The target was the cyclic nucleotide-binding domain-containing protein of Pseudazoarcus pumilus.

Target sequence: MLQPLIEFLCTHSPYSSVPPTQIAFLAKRLQSRYYARGQPVAADGGLCIVRRGRIALSASDATTLEAGATLLGPCQGIAATDTLCLELDADGFDALGRQAPDLARALADAGLPRSRPQQPD

Starting minibinder: SDEEIEELIKKLDDFDLEQVLKNAIEQLKEYREEVKKENGGEISEEDRKKLRERFRRMLLFMLQDVVEDKEKANQ

Computed backbone of the complex, before any changes:
């Protein structure tokens, strides 16, 4: 189970430039989450990696994220199709800074889409 | 379909299947609570049908993902 996830991550930026031991740290803590088409995607303070499907970013309008793409939290988007994401909550993301510093730096430097929490009506 | 789900289940060992089911059931419980809140604490028969269909779609999608990973790892 864990090795295919590591291989998936290692073939996508920014994970492809990170030592494999730090990728393994992330892989152990990711949780798979299903989103039906039209469902809001939220990753409160953590990160969300598209495993299959697509996410449309409401803030960017024209940007869609496909397999391998990452949103840093807080995330705001809409599943454009049925979608699986690999998710890390805020506590797990904090642990990356201490336990996987090269990964944390790669994520910070990658220019990843930021999203904001969806505002109340 | 139920046949597609059954075929995918045959390709998984008990541990992998258990993990998929636990995750899917957890997510269904969360979604069921959201539906209850939106409907004032009740779930209609129509809502129950939608919940079952959502569970089926979720389960199929998750099983496909795990099976593809296992088949790739065995190459």
């Amino acid at each position: 189970m864990l090795q295919p996830l590591i291989e998936f991550l290692c073939t996508h930026s920014p994970y492809s430039s990170v030592p494999p031991t730090q990728i393994a740290f992330l892989a152990k803590r990711l949780q798979s989450r299903y989103y039906a088409r039209g469902q809001p995607v939220a990753a409160d303070g953590g990160l969300c990696i598209v495993r299959r499907g697509r996410i449309a970013l409401s803030a960017s309008d024209a940007t869609t994220l496909e397999a391998g793409a990452t949103l840093l939290g807080p995330c705001q988007g809409i599943a454009a199709t049925d979608t699986l994401c690999l998710e890390l909550d805020a506590d797990g993301f904090d642990a990356l800074g201490r336990q996987a510093p090269d990964l944390a730096r790669a994520l910070a430097d990658a220019g990843l889409p930021r999203s904001r929490p969806q505002q109340p009506d | 379909s139920d046949e597609e789900i059954e075929e995918l289940i045959k390709k998984l060992d008990d541990f992998d299947l258990e993990q998929v089911l636990k995750n899917a059931i957890e997510q269904l419980k969360e979604y069921r609570e959201e539906v209850k809140k939106e409907n004032g604490g009740e779930i209609s028969e129509e809502d129950r049908k939608k919940l079952r269909e959502r569970f089926r779609r979720m389960l199929l999608f998750m099983l496909q993902d795990v099976v593809e990973d296992k088949e790739k790892a065995n190459q």

All structures and effects on binding described here were computed, not measured.

Trial 1 was Q27Y, in the binder's second helix, where Q27 hydrogen-bonded to the backbone of target S32 and Y34 and lay against R33. The swap was predicted to weaken binding greatly. No reliable pose emerged. A glutamine amide can both donate and accept hydrogen bonds along an exposed strand, which a bulky ring probably could not reproduce.

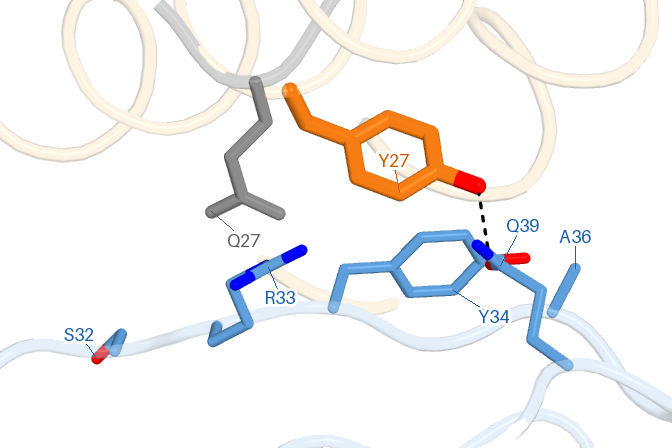
Q27Y near target S32, R33, Y34, A36 and Q39, with the old side chain gray, the new one orange and target residues blue. In every panel, a dashed line is a polar contact in that particular model; only those that persist from model to model count as bonds in the text.

Trial 2 was R57Q+M58L, in the third helix. R57 formed a salt bridge with target D82, and M58 rested on target Y34. With these swaps, predicted affinity fell. L58 still met Y34, while Q57 only grazed that ring and made no bridge. Either the missing charge or the branched leucine could have been responsible.

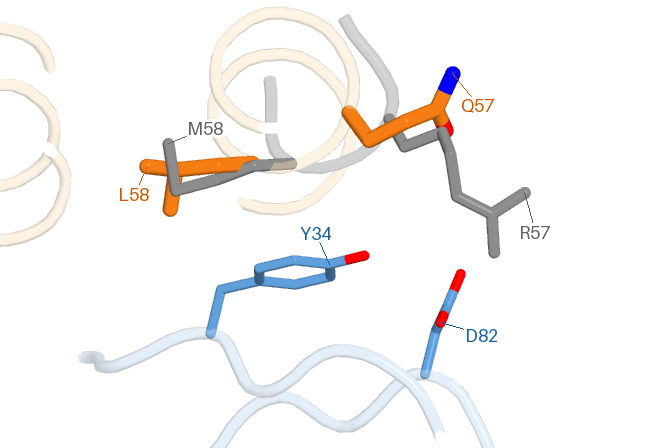
R57Q+M58L with target Y34 and D82.

Trial 3 was V66M, at a third-helix residue that just brushed target M1. Set against the incumbent, still the starting design, the variant was about equal in modelled binding. M66 found no lasting partner, suggesting a peripheral position, although binder M62 now leaned on target L84.

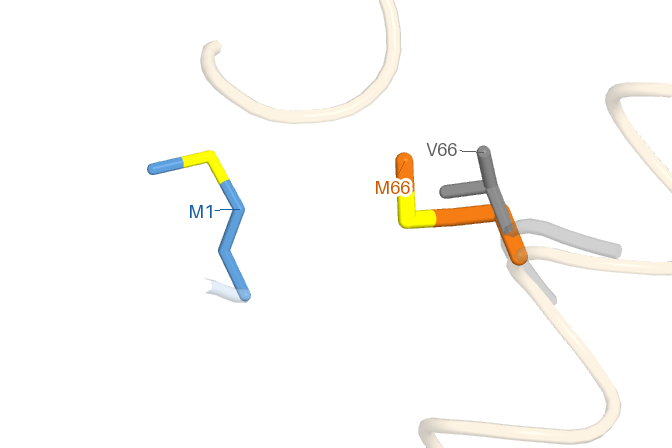
V66M with target M1.

Trial 4 was Q64M, on the same helix, where Q64 had only faint contact with target R52. The variant was expected to bind about as well as the incumbent. Methionine reached R52 no better, so the lost amide had probably contributed little.

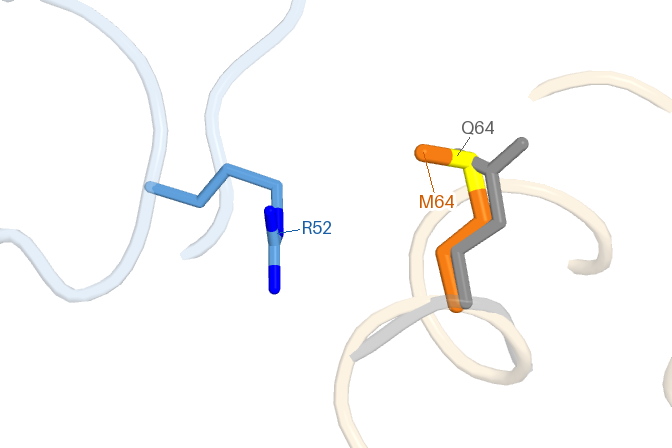
Q64M with target R52.

Trial 5 was M58R+D65W. M58 lay on target Y34, while D65 sat against target R51 and L84 and paired with the charge of R51. The prediction classed the pair as strongly affinity-reducing. The complex could not be modelled with confidence. A charge at a nonpolar contact and a large ring beside R51 were both plausible causes.

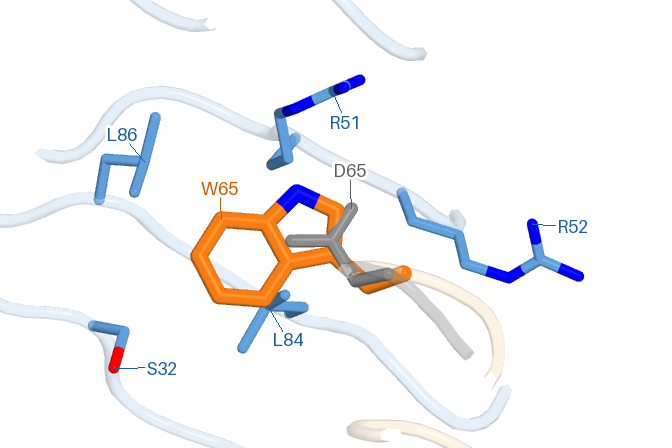
D65W with target S32, R51, R52, L84 and L86.

Trial 6 was M62Y, at a third-helix residue that skimmed target S32, Y34 and L84. The variant's computed affinity was lower than the incumbent's. Y62 pressed against those same residues and hydrogen-bonded to the S32 backbone, but binder N23 lost its own bond to that backbone. The ring may have displaced an existing interaction, so that more contact did not make a better fit.

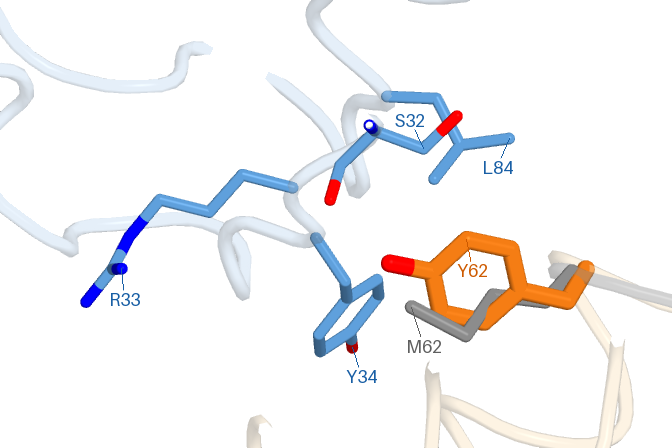
M62Y with target S32, R33, Y34 and L84.

Trial 7 was R54W. In the third helix, R54 lay against target Y34 and hydrogen-bonded to target Q39. The swap strengthened predicted binding, and the variant became the incumbent. W54 kept both interactions. Its rigid indole probably offered Y34 a broader surface while still supplying a hydrogen-bond donor, and it removed a positive charge facing an arginine-rich target.

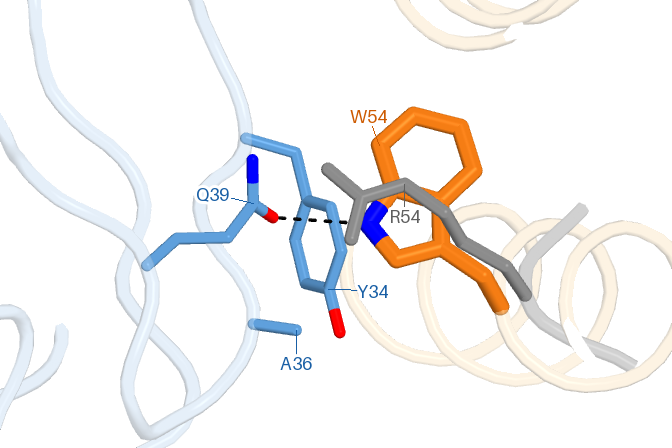
R54W with target Y34, A36 and Q39.

Trial 8 was M58I, changing only the methionine that rested on target Y34. With this swap, modelled affinity dropped sharply. No dependable pose was found. Isoleucine is also hydrophobic, so the site seemed to need the shape of methionine, whose slender, flexible chain can settle against a ring.

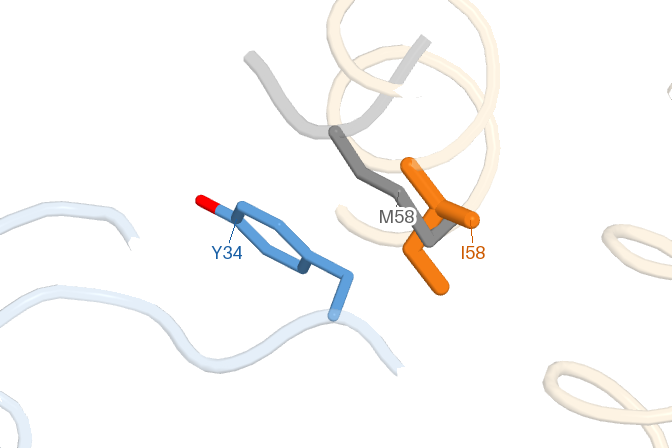
M58I with target Y34.

Trial 9 was M58V+D65A, shortening both the contact with target Y34 and the aspartate that touched target L84 and bridged to R51. Compared with the incumbent, the variant was far inferior in predicted binding. V58 still touched Y34, and A65 met R52 instead. Binder Q27 gained packing on Y34, and M62 on S32 and L84, but the Q27 bond to S32, the W54 bond to Q39 and the R57 bridge to D82 all disappeared. The smaller side chains may have let the binder shift, though neither swap could be blamed separately.

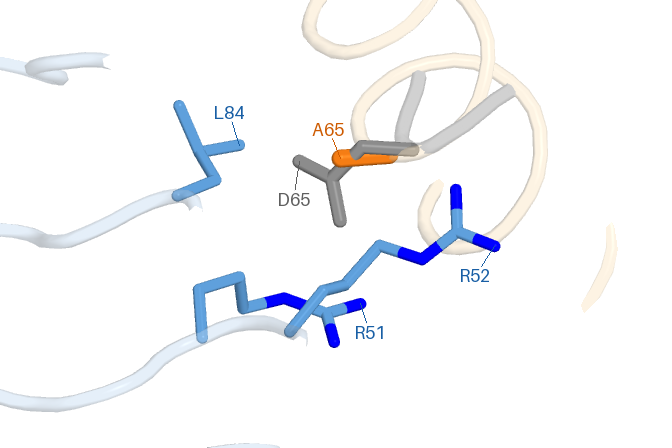
D65A with target R51, R52 and L84.

Trial 10 was E30K, in the second helix. E30 had bridged to target R33 in the starting design but hardly reached it in the incumbent. The variant was expected to roughly match the incumbent in binding. K30 made no consistent contact, which probably explained why the charge reversal was tolerated.

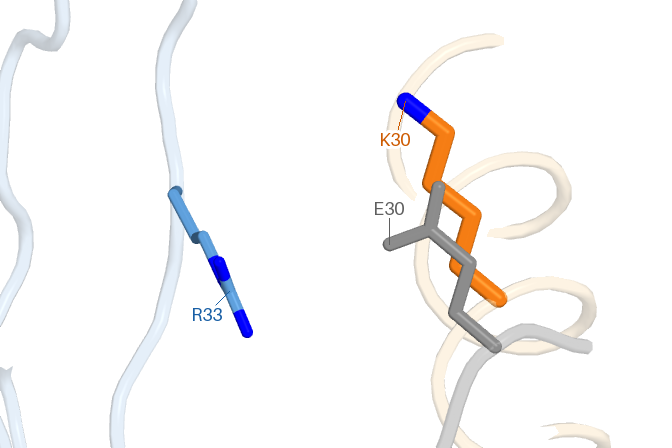
E30K with target R33.

Trial 11 was W54Y, replacing the tryptophan that lay on target Y34 and bonded to Q39. The swap was classed as about neutral for predicted affinity, and W54 stayed. Y54 preserved the Q39 bond and packed against Y34, A36 and Q39, while binder D65 gained contact with target R52. Either aromatic ring with a polar group appeared to serve.

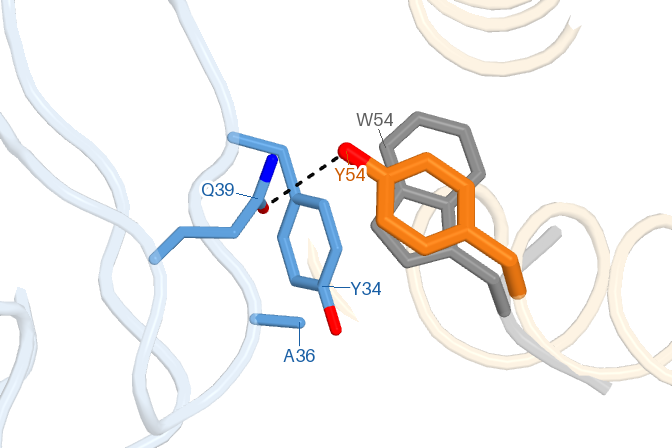
W54Y with target Y34, A36 and Q39.

Trial 12 was E34N, at a second-helix glutamate on the fringe of target R33. Computed affinity appeared much the same as the incumbent's. N34 had no stable contact with the target, so the negative charge seemed dispensable here.

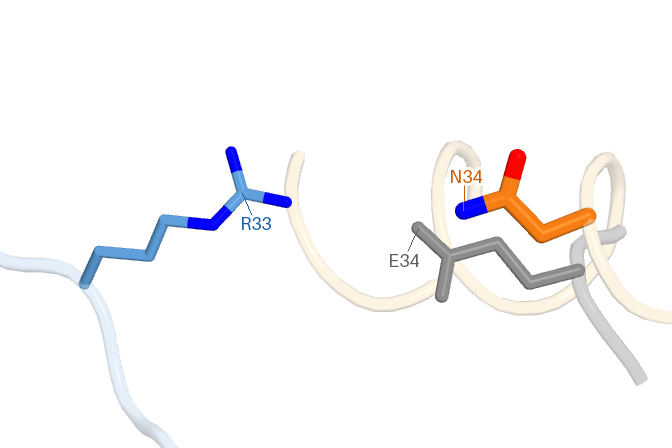
E34N with target R33.

Trial 13 was D65Q+K70Y. D65 touched target R51 and L84 and formed a salt bridge with R51, while K70, further along the third helix, had no regular partner. The pair improved predicted binding, and both swaps entered the incumbent. Q65 gave up the bridge but lay against R51, R52 and L84 and hydrogen-bonded to R52, and Y70 rested on target M1. The longer reach of glutamine, the added ring or both could have helped. Binder D69 offered a nearby negative charge for R51, perhaps making D65 expendable.

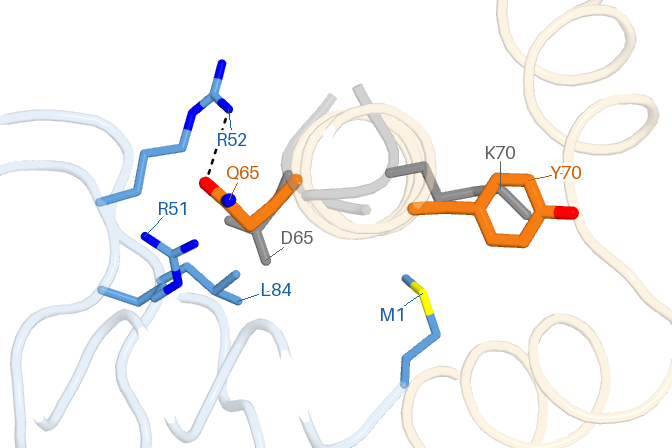
D65Q+K70Y with target M1, R51, R52 and L84.

Trial 14 was Q64E, at the glutamine that grazed target R52. With this swap, predicted affinity stayed about where it was, and Q64 was kept. E64 formed no persistent contact despite its complementary charge, probably because it sat too far toward the edge of the interface.

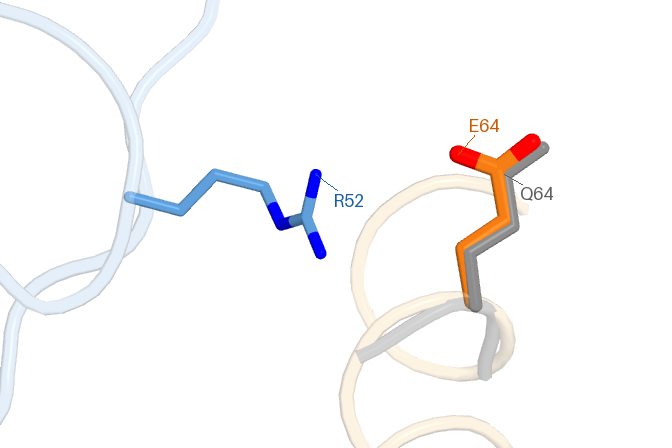
Q64E with target R52.

Trial 15 was M58W+Q64E, combining a change at the contact with target Y34 and one at the margin of target R52. Against the incumbent, the variant's modelled binding was far poorer. Its placement on the target was uncertain. Since Q64E alone had made little difference, M58W was the likely cause, its indole presumably too large for the space methionine filled.

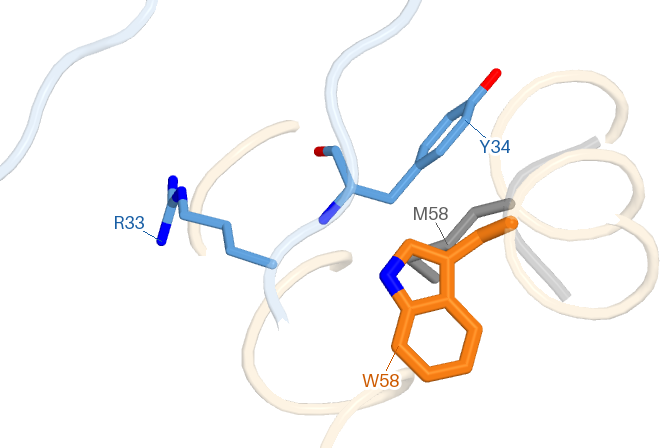
M58W with target R33 and Y34.

Trial 16 was F61L. From the third helix, F61 sat in a patch formed by target Y34, R52, D82, T83 and L84. The variant was expected to surpass the incumbent in binding, and it took over. L61 touched the same residues, and binder M62 now packed against L84. The smaller side chain may have let the helix seat more closely, though the contacts alone did not settle this.

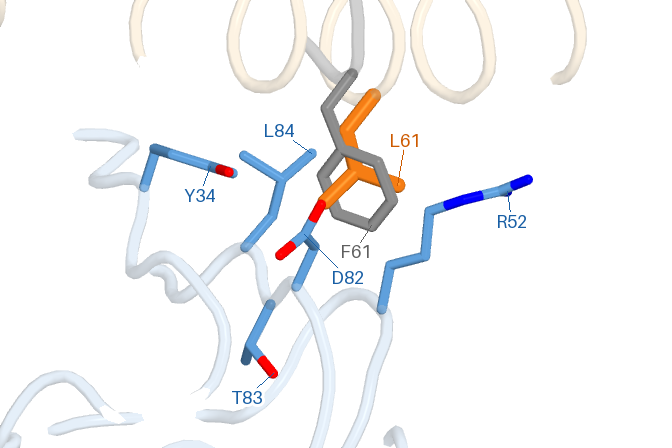
F61L with target Y34, R52, D82, T83 and L84.

The best design overall carried R54W+F61L+D65Q+K70Y. It was predicted to bind far better than the start, with a confidently modelled interface.

Final minibinder: SDEEIEELIKKLDDFDLEQVLKNAIEQLKEYREEVKKENGGEISEEDRKKLREWFRRMLLLMLQQVVEDYEKANQ

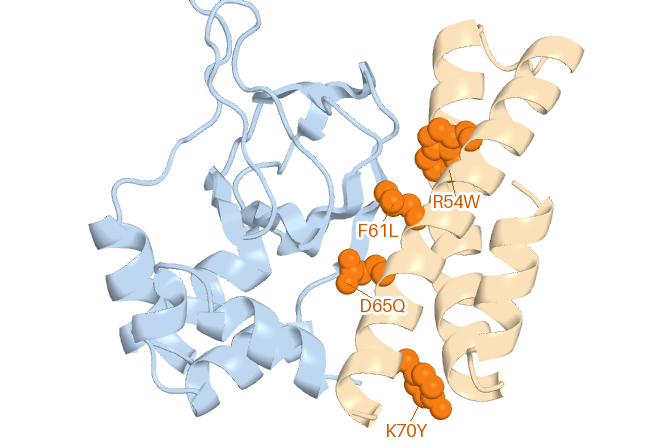
The whole final complex, with the target pale blue, the binder pale orange and the side chains that differ from the start as orange spheres.

The predictions favored a binder whose third helix covered target Y34 and the neighboring patch around L84. That meant tryptophan or tyrosine at binder position 54, able to pack on Y34 and bond to Q39, methionine at 58, leucine over phenylalanine at 61, and methionine over tyrosine at 62. Every variant that replaced M58 lost predicted affinity, although only isoleucine was tried alone.

Around this core, the favored design was polar. Binder Q27 bonded to the backbone of target S32 and Y34, and Q65 to target R52, while binder R57, E68 and D69 paired with target D82, R52 and R51, respectively. The acids at 68 and 69 were never varied. Q65 and Y70 were favored only as a pair, and in the final model it was binder D16, rather than Y70, that lay on target M1. Binder positions 30, 34, 64 and 66 tolerated the swaps tried, even though E34 bridged to target R33 in the final model. The changes to avoid, by these predictions, were tyrosine at 27 or 62 and branched or bulky replacements for M58.